Q: What surface does this nanobody cover on its target, the UPF0235 protein BRD15_06970 from Halobacteriales?

The target sequence, possibly one domain of the protein, is: MATGDPEDALTESGNETLVKFDVTPGAAETRVPSGFNEWRNRFEARLSEPAQDGRANAELTDELSELFGTSVRLAQGRSSSKKTVAVSASFESVLDGLVNALDSN

The starting nanobody is: EVQLVESGGGLVQAGGSLRLSCAASGFKIRYYRMGWYRQAPGKQRVVVASITFNGITDYANSVKGRFTISRDNAKNTVYLQMNSLKPEDTAVYYCARNSLNPSTGVISWGQGTQVTVSS

Structure prediction before any mutation:
């Protein structure tokens, strides 16, 4: 059974980098990113906001915008734990930022 | 299949030097905190050195100033330069990969390479 590396969760799309996430809303505390699932090739996020009324979605994009210092939008998965975000930054910048945040935690 | 294969161990006189290599396959070391551990006969396996994905190092007090961990991401290899070796450095040395999940710790170990320092 093959496992993936963090780069396998990322795709270049024009001037954006798409990132696959698996999110847990309603958690005790927010951690973005909180991990990387090597089997599913997704970064993980724990979000304190509930799933309802788009609150967890907004928290996810807000936390990632703060992390990267640029705009982040939700590209897929508005009603799913499996989400894709679009980050207005280069592939390498996004990849290094996510891995650095995990290594710092 | 994830593998870590250590090499470079052997018998060396006190005061000598060895360079250990850890060749990784099945994943890219670039993303992971990597480390060297050692286990002396009858003792627990303990950390010797670690290196973050972006090159920040940390060392056990017993080896500071004598050992240097490094990584070569292009060769997918981690090294441990061991200088001023002492008989108490005698142990099996293991390469390790830490999980990207902060609470999990080490998720891959090599088979180990023997280092024996004679007085």
């Amino acid at each position: 059974m093959a496992t993936g590396d963090p780069e396998d969760a990322l795709t270049e799309s024009g001037n954006e980098t798409l990132v696959k996430f698996d999110v847990t809303p309603g958690a005790a505390e927010t951690r973005v990113p909180s991990g990387f699932n090597e089997w599913r090739n997704r970064f993980e996020a724990r979000l304190s906001e509930p799933a309802q009324d788009g609150r967890a979605n907004a928290e996810l994009t807000d936390e990632l915008s703060e992390l990267f210092g640029t705009s982040v939008r939700l590209a897929q998965g508005r009603s799913s734990s499996k989400k894709t975000v679009a980050v207005s930054a280069s592939f390498e910048s996004v990849l290094d930022g996510l891995v650095n945040a995990l290594d710092s935690n | 299949e994830v593998q870590l294969v250590e090499s470079g161990g052997g018998l060396v006189q006190a005061g000598g030097s060895l360079r250990l290599s850890c060749a990784a396959s099945g994943f890219k070391i670039r993303y992971y905190r990597m480390g060297w551990y050692r286990q002396a006969p009858g003792k627990q396996r303990v950390v010797v050195a670690s290196i973050t994905f972006n090159g920040i190092t940390d060392y056990a007090n017993s080896v500071k100033g004598r050992f240097t961990i490094s990584r070569d991401n292009a060769k997918n290899t981690v090294y441990l330069q061991m200088n001023s070796l002492k008989p108490e450095d005698t142990a099996v040395y293991y390469c390790a990969r830490n999980s990207l999940n902060p609470s999990t710790g080490v998720i891959s170990w090599g088979q180990g390479t023997q280092v024996t320092v004679s007085s």

A: It covers a largely acidic surface spanning the target's N-terminal region, its C-terminal helix and the strand around F36. Numbering runs sequentially along each chain, without an antibody scheme. All structures and binding effects here are computed, not measured. Each variant is built on and compared with the best design so far, called the reference.

Q: What does L100M do in the binder's CDR3?

A: L100 rests against target P6 and F36. Methionine is predicted to diminish binding. No reliable pose emerges, but the patch may prefer branched leucine to a more flexible chain.

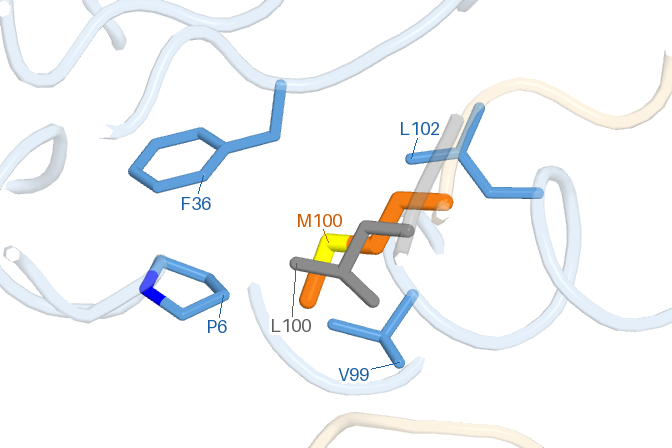
L100M is shown with the old side chain gray, the new one orange, and target P6, F36, V99 and L102 blue. These views use one predicted model apiece and draw its polar contacts as dashes; the discussion ignores those that don't recur across predictions.

Q: What about K28R in CDR1?

A: K28 lies against target D5 and E7, hydrogen bonding to D5 through its backbone and forming a salt bridge with E7. The variant underperforms in silico. Its placement is uncertain, so why arginine does worse with the same charge is unclear.

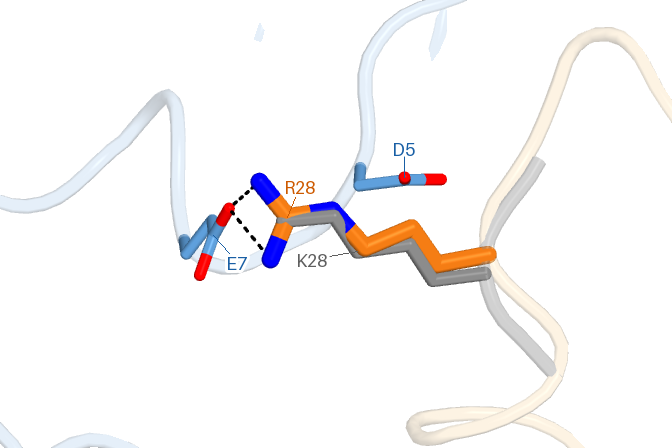
K28R appears beside target D5 and E7.

Q: And R30A, in the same loop?

A: R30 forms salt bridges with target E92 and D96. Alanine is expected to hurt. There is no dependable pose, though losing a positive charge beside these acids is a plausible cause.

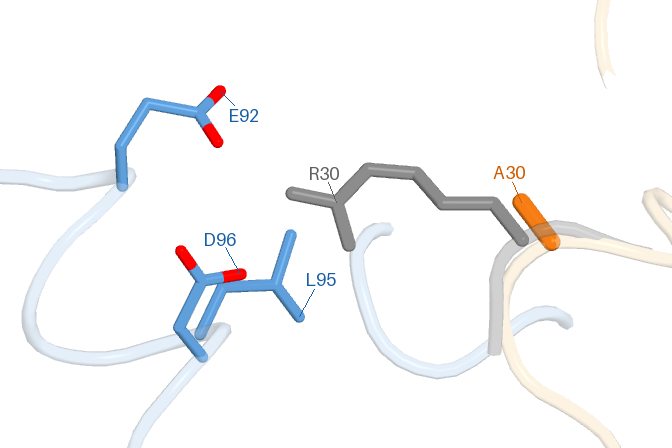
R30A is drawn with target E92, L95 and D96.

Q: How does K28N compare?

A: It replaces the lysine that meets target D5 and E7. Predicted binding is about unchanged, and the reference stays. N28 only grazes D5, which suggests that the salt bridge is dispensable here.

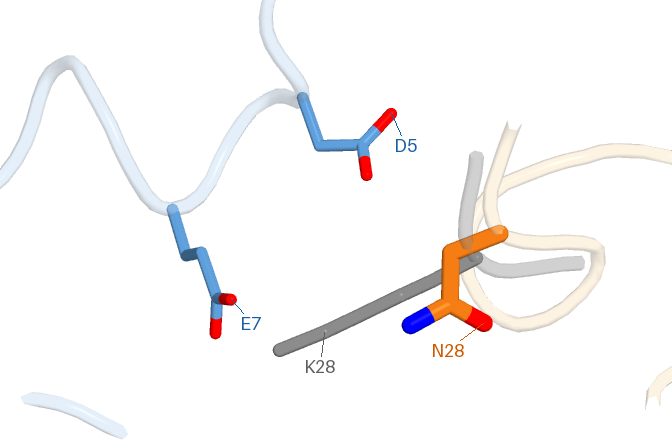
K28N is shown near target D5 and E7.

Q: What happens with N101S in CDR3?

A: N101 hydrogen bonds to the backbone of target F36. Serine is predicted to boost binding greatly, and this variant becomes the reference. S101 keeps that bond and adds one to target E44. Binder Y31 now reaches target V99, and binder Y32 meets target G4 and E38, while binder R33 and T52 leave target D103. The shorter side chain probably fits better against the target strand, letting the interface settle differently.

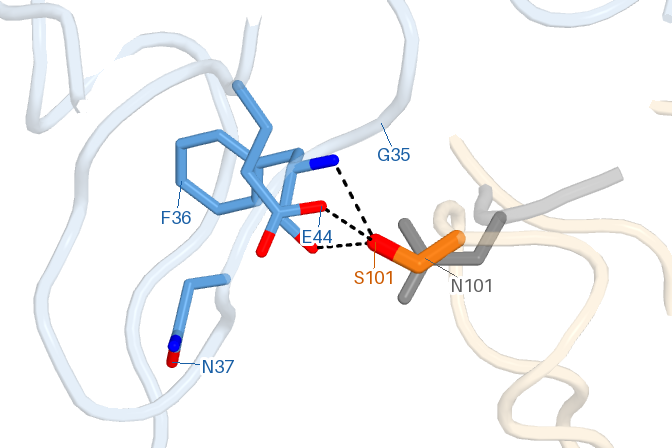
N101S appears with target G35, F36, N37 and E44.

Q: What about F53R/I107A?

A: F53 in CDR2 lies on V99, N100 and D103 of the target helix, and I107 in CDR3 on target E38 and W39. The pair underperforms badly in silico. R53 stays on the helix, with a salt bridge to target D96 and hydrogen bonds to N100 and D103, but A107 has no lasting contact. Binder Y32 also loses target G4 and E38. Lost packing may be responsible, though this variant cannot separate the mutations.

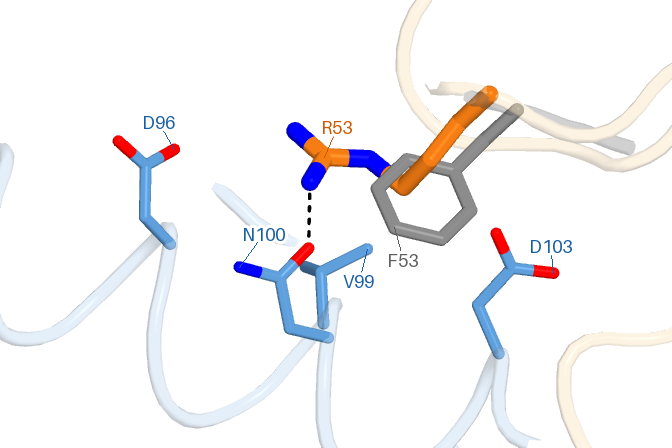
F53R is drawn with target D96, V99, N100 and D103.

Q: How does R30K/I107V fare?

A: In the reference, R30 pairs with target D96, and I107 touches target E38 and W39. These mutations are expected to hurt considerably. Neither new residue holds a steady contact, and binder R33 and T52 return to target D103. Both substitutions preserve chemical character but shorten the side chain, so reach may matter at either site.

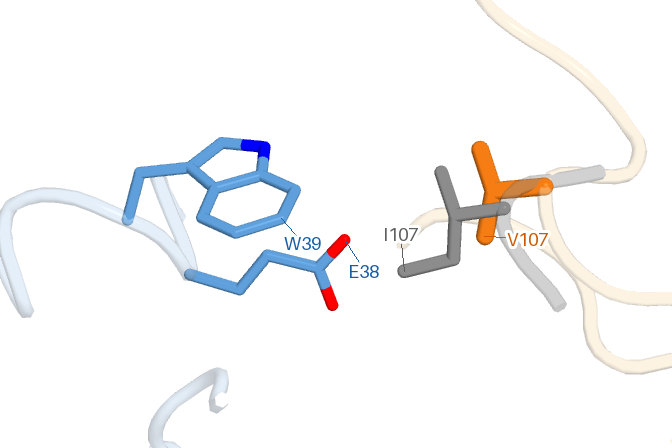
I107V is shown beside target E38 and W39.

Q: And G26Q/Y31D in CDR1?

A: G26 only brushes target T3, whereas Y31 lies across target D5, P6, E7, L95 and V99 and hydrogen bonds to E7. The pair is predicted to diminish binding sharply, and it yields no trustworthy pose. Trading a broad ring for a negative charge among acids is the likelier cause, but neither mutation is tested alone.

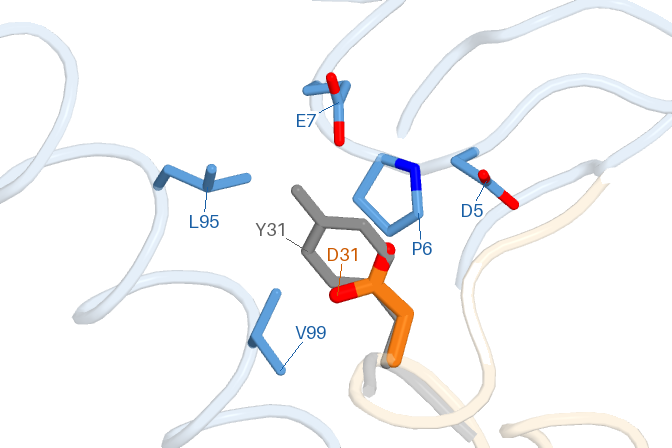
Y31D is overlaid on the reference pose with target D5, P6, E7, L95 and V99.

Q: What does I56S/V106I do?

A: Neither I56 in CDR2 nor V106 in CDR3 touches the target consistently. The variant outperforms the reference in silico, and both mutations are carried forward. The new residues make no steady contact either, so the contacts do not explain the gain.

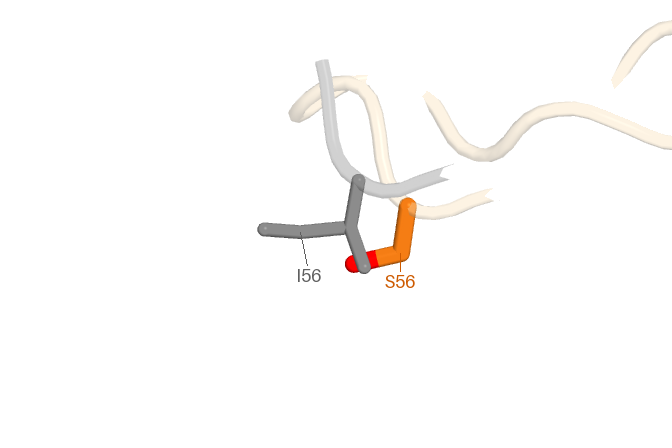
I56S is shown with no target residue near enough to draw.

Q: What about S99H/P102H in CDR3?

A: S99 hydrogen bonds to target E38, and P102 lightly touches target S34. The histidines are expected to hurt a great deal. The binder cannot be placed reliably. Added bulk or the loss of proline's rigidity could disturb the loop.

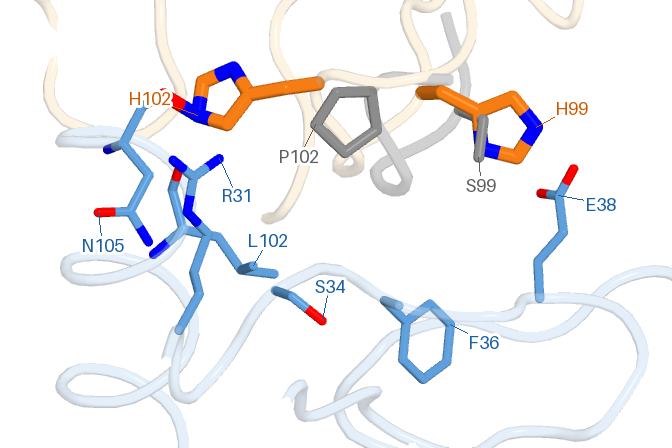
S99H/P102H appears with target R31, S34, F36, E38, L102 and N105.

Q: How does S101F compare?

A: S101 hydrogen bonds to target E44 and the backbone of target F36. Phenylalanine underperforms by a wide margin in silico. No clear pose results, but the ring lacks serine's hydroxyl and is probably too large.

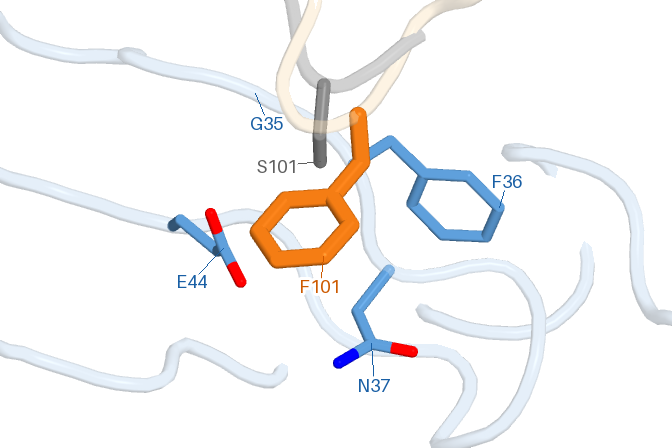
S101F is drawn with target G35, F36, N37 and E44.

Q: And S101H?

A: This replaces the same serine, bonded to target F36 and E44. Histidine is predicted to diminish binding strongly. It sits against target G35, F36 and E44 and still bonds to E44, but the bond to the F36 backbone is gone. Binder Y32 also loses target G4, D5 and E38. Polarity apparently cannot make up for extra size.

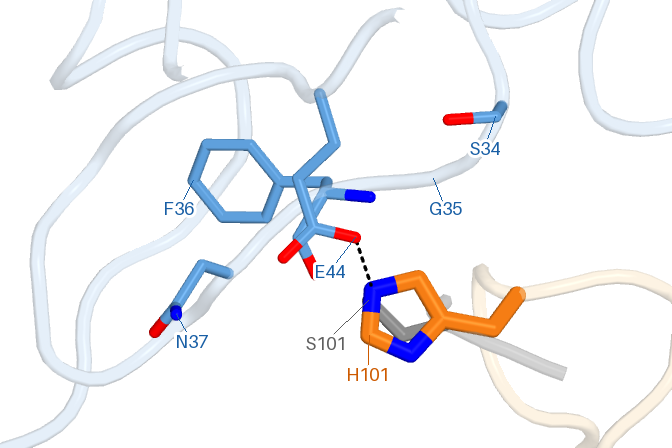
S101H is shown among target S34, G35, F36, N37 and E44.

Q: What happens with S99G/I107F?

A: S99 bonds to target E38, and I107 rests on target E38 and W39. Together the mutations are expected to hurt severely. G99 scarcely reaches E38, F107 finds no stable contact, and binder Y32 loses E38 too. Either mutation could loosen the hold on this target loop.

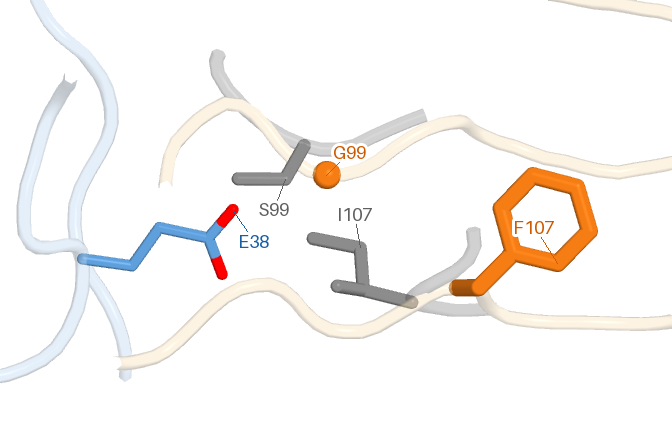
S99G/I107F appears near target E38, with the reference binder overlaid on the variant's pose.

Q: What does I107F do alone?

A: It replaces only the isoleucine on target E38 and W39. In silico, it also underperforms heavily. F107 again makes no steady contact, and binder Y32 loses target G4 and E38. This mutation suffices for a large loss, so the site seems to need isoleucine's shape as well as its hydrophobicity.

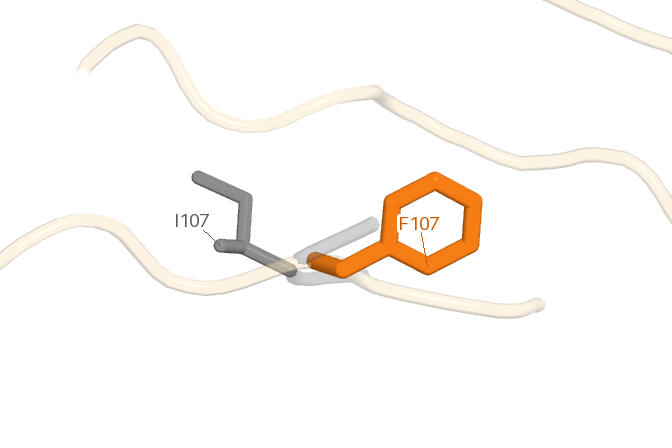
I107F is shown with the reference binder overlaid on the variant's pose and no target residue close enough to draw.

Q: What about L100R?

A: L100 now nestles against target P6, F36 and L102, and its backbone bonds to target E38. Arginine is predicted to diminish binding greatly. It gains a salt bridge with target D103 and hydrogen bonds to the backbones of target F36 and L102, but loses P6. The new bonds probably fail to repay the cost of putting a charge into a hydrophobic patch.

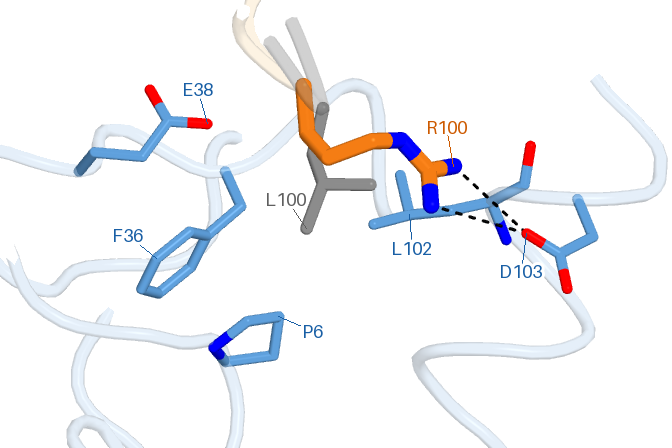
L100R is drawn with target P6, F36, E38, L102 and D103.

Q: And L100G?

A: This removes the side chain covering target P6, F36 and L102. It is expected to hurt substantially, and no convincing pose is found. Glycine presumably leaves the patch unfilled and makes the loop more flexible.

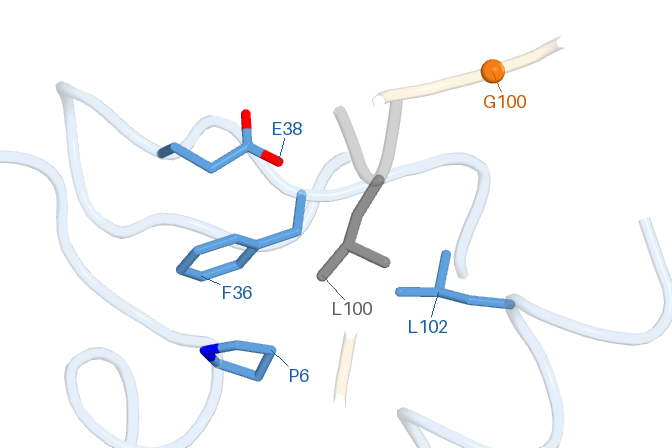
L100G is overlaid on the reference pose with target P6, F36, E38 and L102.

Q: How does S101R fare?

A: S101 links target E44 and the F36 backbone. With arginine there, the variant underperforms markedly in silico. R101 forms a salt bridge with E44 but loses the F36 bond, and binder I107 comes off target E38 and W39. A long side chain seems to displace the loop even when its charge is complementary.

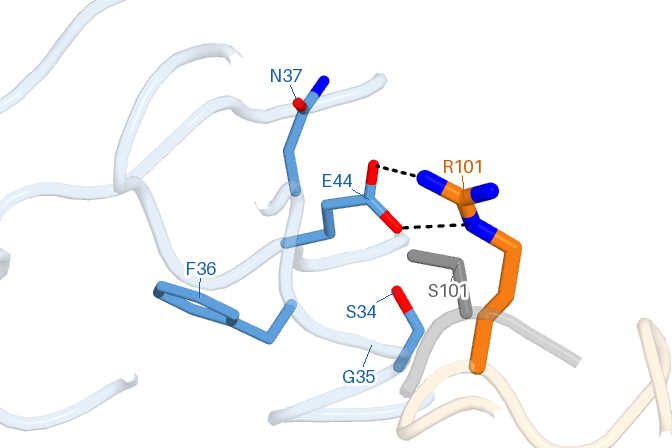
S101R appears with target S34, G35, F36, N37 and E44.

Q: What about Y32K/I107Y?

A: Y32 in CDR1 hydrogen bonds to target D5 and the G4 backbone and leans on target E38, while I107 touches target E38 and W39. The pair is predicted to diminish binding steeply. The pose is unresolved. Losing the contacts of Y32 may contribute, and I107F suggests that a ring suits binder position 107 poorly.

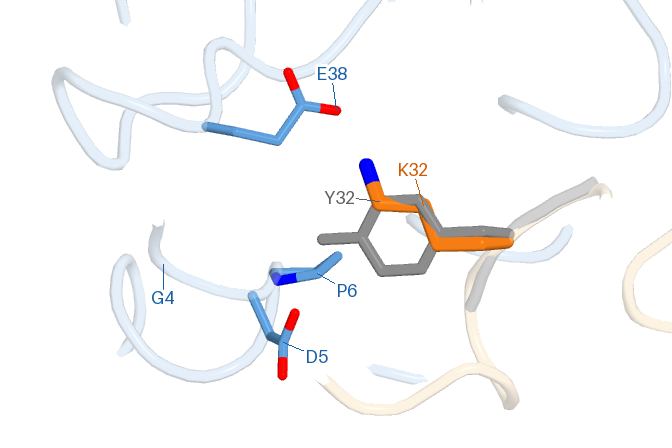
Y32K is overlaid on the reference pose with target G4, D5, P6 and E38.

Q: What does F53R do alone?

A: F53 lies on target V99, N100 and D103. Arginine is expected to help, and this variant becomes the reference. R53 still packs against V99 and D103, while hydrogen bonding to N100 and forming a salt bridge with D103. Binder L100 and S101 now bond to target F36 backbone to backbone, in place of the earlier bond from S101. Arginine's long stem probably preserves the packing while its charged tip suits the acidic helix. This points to I107A as the problem in F53R/I107A, although that variant also lacks I56S/V106I.

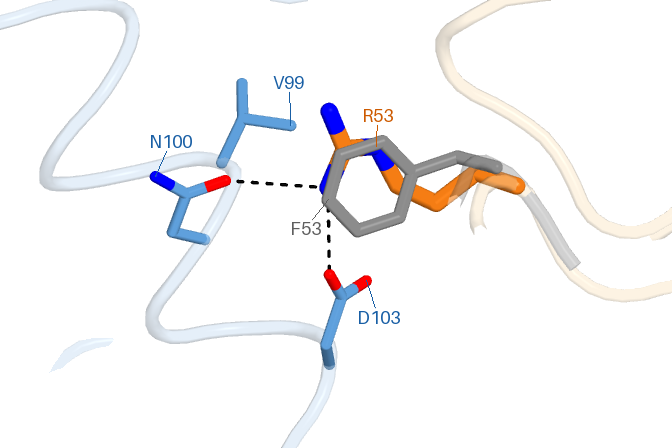
F53R is shown beside target V99, N100 and D103.

Q: Which design is best overall?

A: The one carrying F53R/I56S/N101S/V106I, which far outperforms the start in silico and has a confidently predicted interface.

Its sequence is: EVQLVESGGGLVQAGGSLRLSCAASGFKIRYYRMGWYRQAPGKQRVVVASITRNGSTDYANSVKGRFTISRDNAKNTVYLQMNSLKPEDTAVYYCARNSLSPSTGIISWGQGTQVTVSS

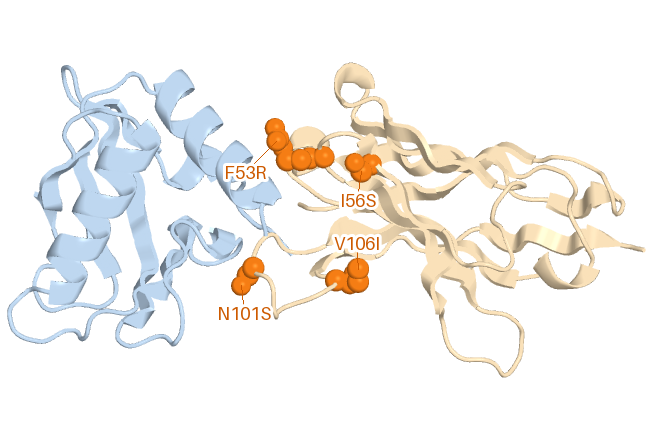
The whole final complex is shown with the target pale blue, the binder pale orange, and side chains that differ from the start as orange spheres.

Q: What does this target want from a binder?

A: The predictions favor a closely fitted CDR3. That means leucine at binder position 100 for the hydrophobic patch of target P6, F36 and L102, a small hydrogen bonding serine at 101 for target F36 and E44, and isoleucine at 107 against target E38. In CDR2, they favor arginine at 53 on the acidic helix.

They also support keeping binder Y31 and Y32 on the target's N-terminal region and binder S99 on target E38, though that evidence comes from paired mutations. Binder R30 is preferred to alanine, while position 28 accepts lysine or asparagine better than arginine. I56S/V106I is favored as a pair, for no evident reason.

The predictions argue against bulk at binder position 101, against replacing L100, and against an aromatic or probably a smaller residue at 107. They also warn against chasing salt bridges on this acidic surface. Arginine makes one at binder positions 53, 100 and 101, yet is expected to help only at 53, where the surrounding fit is preserved.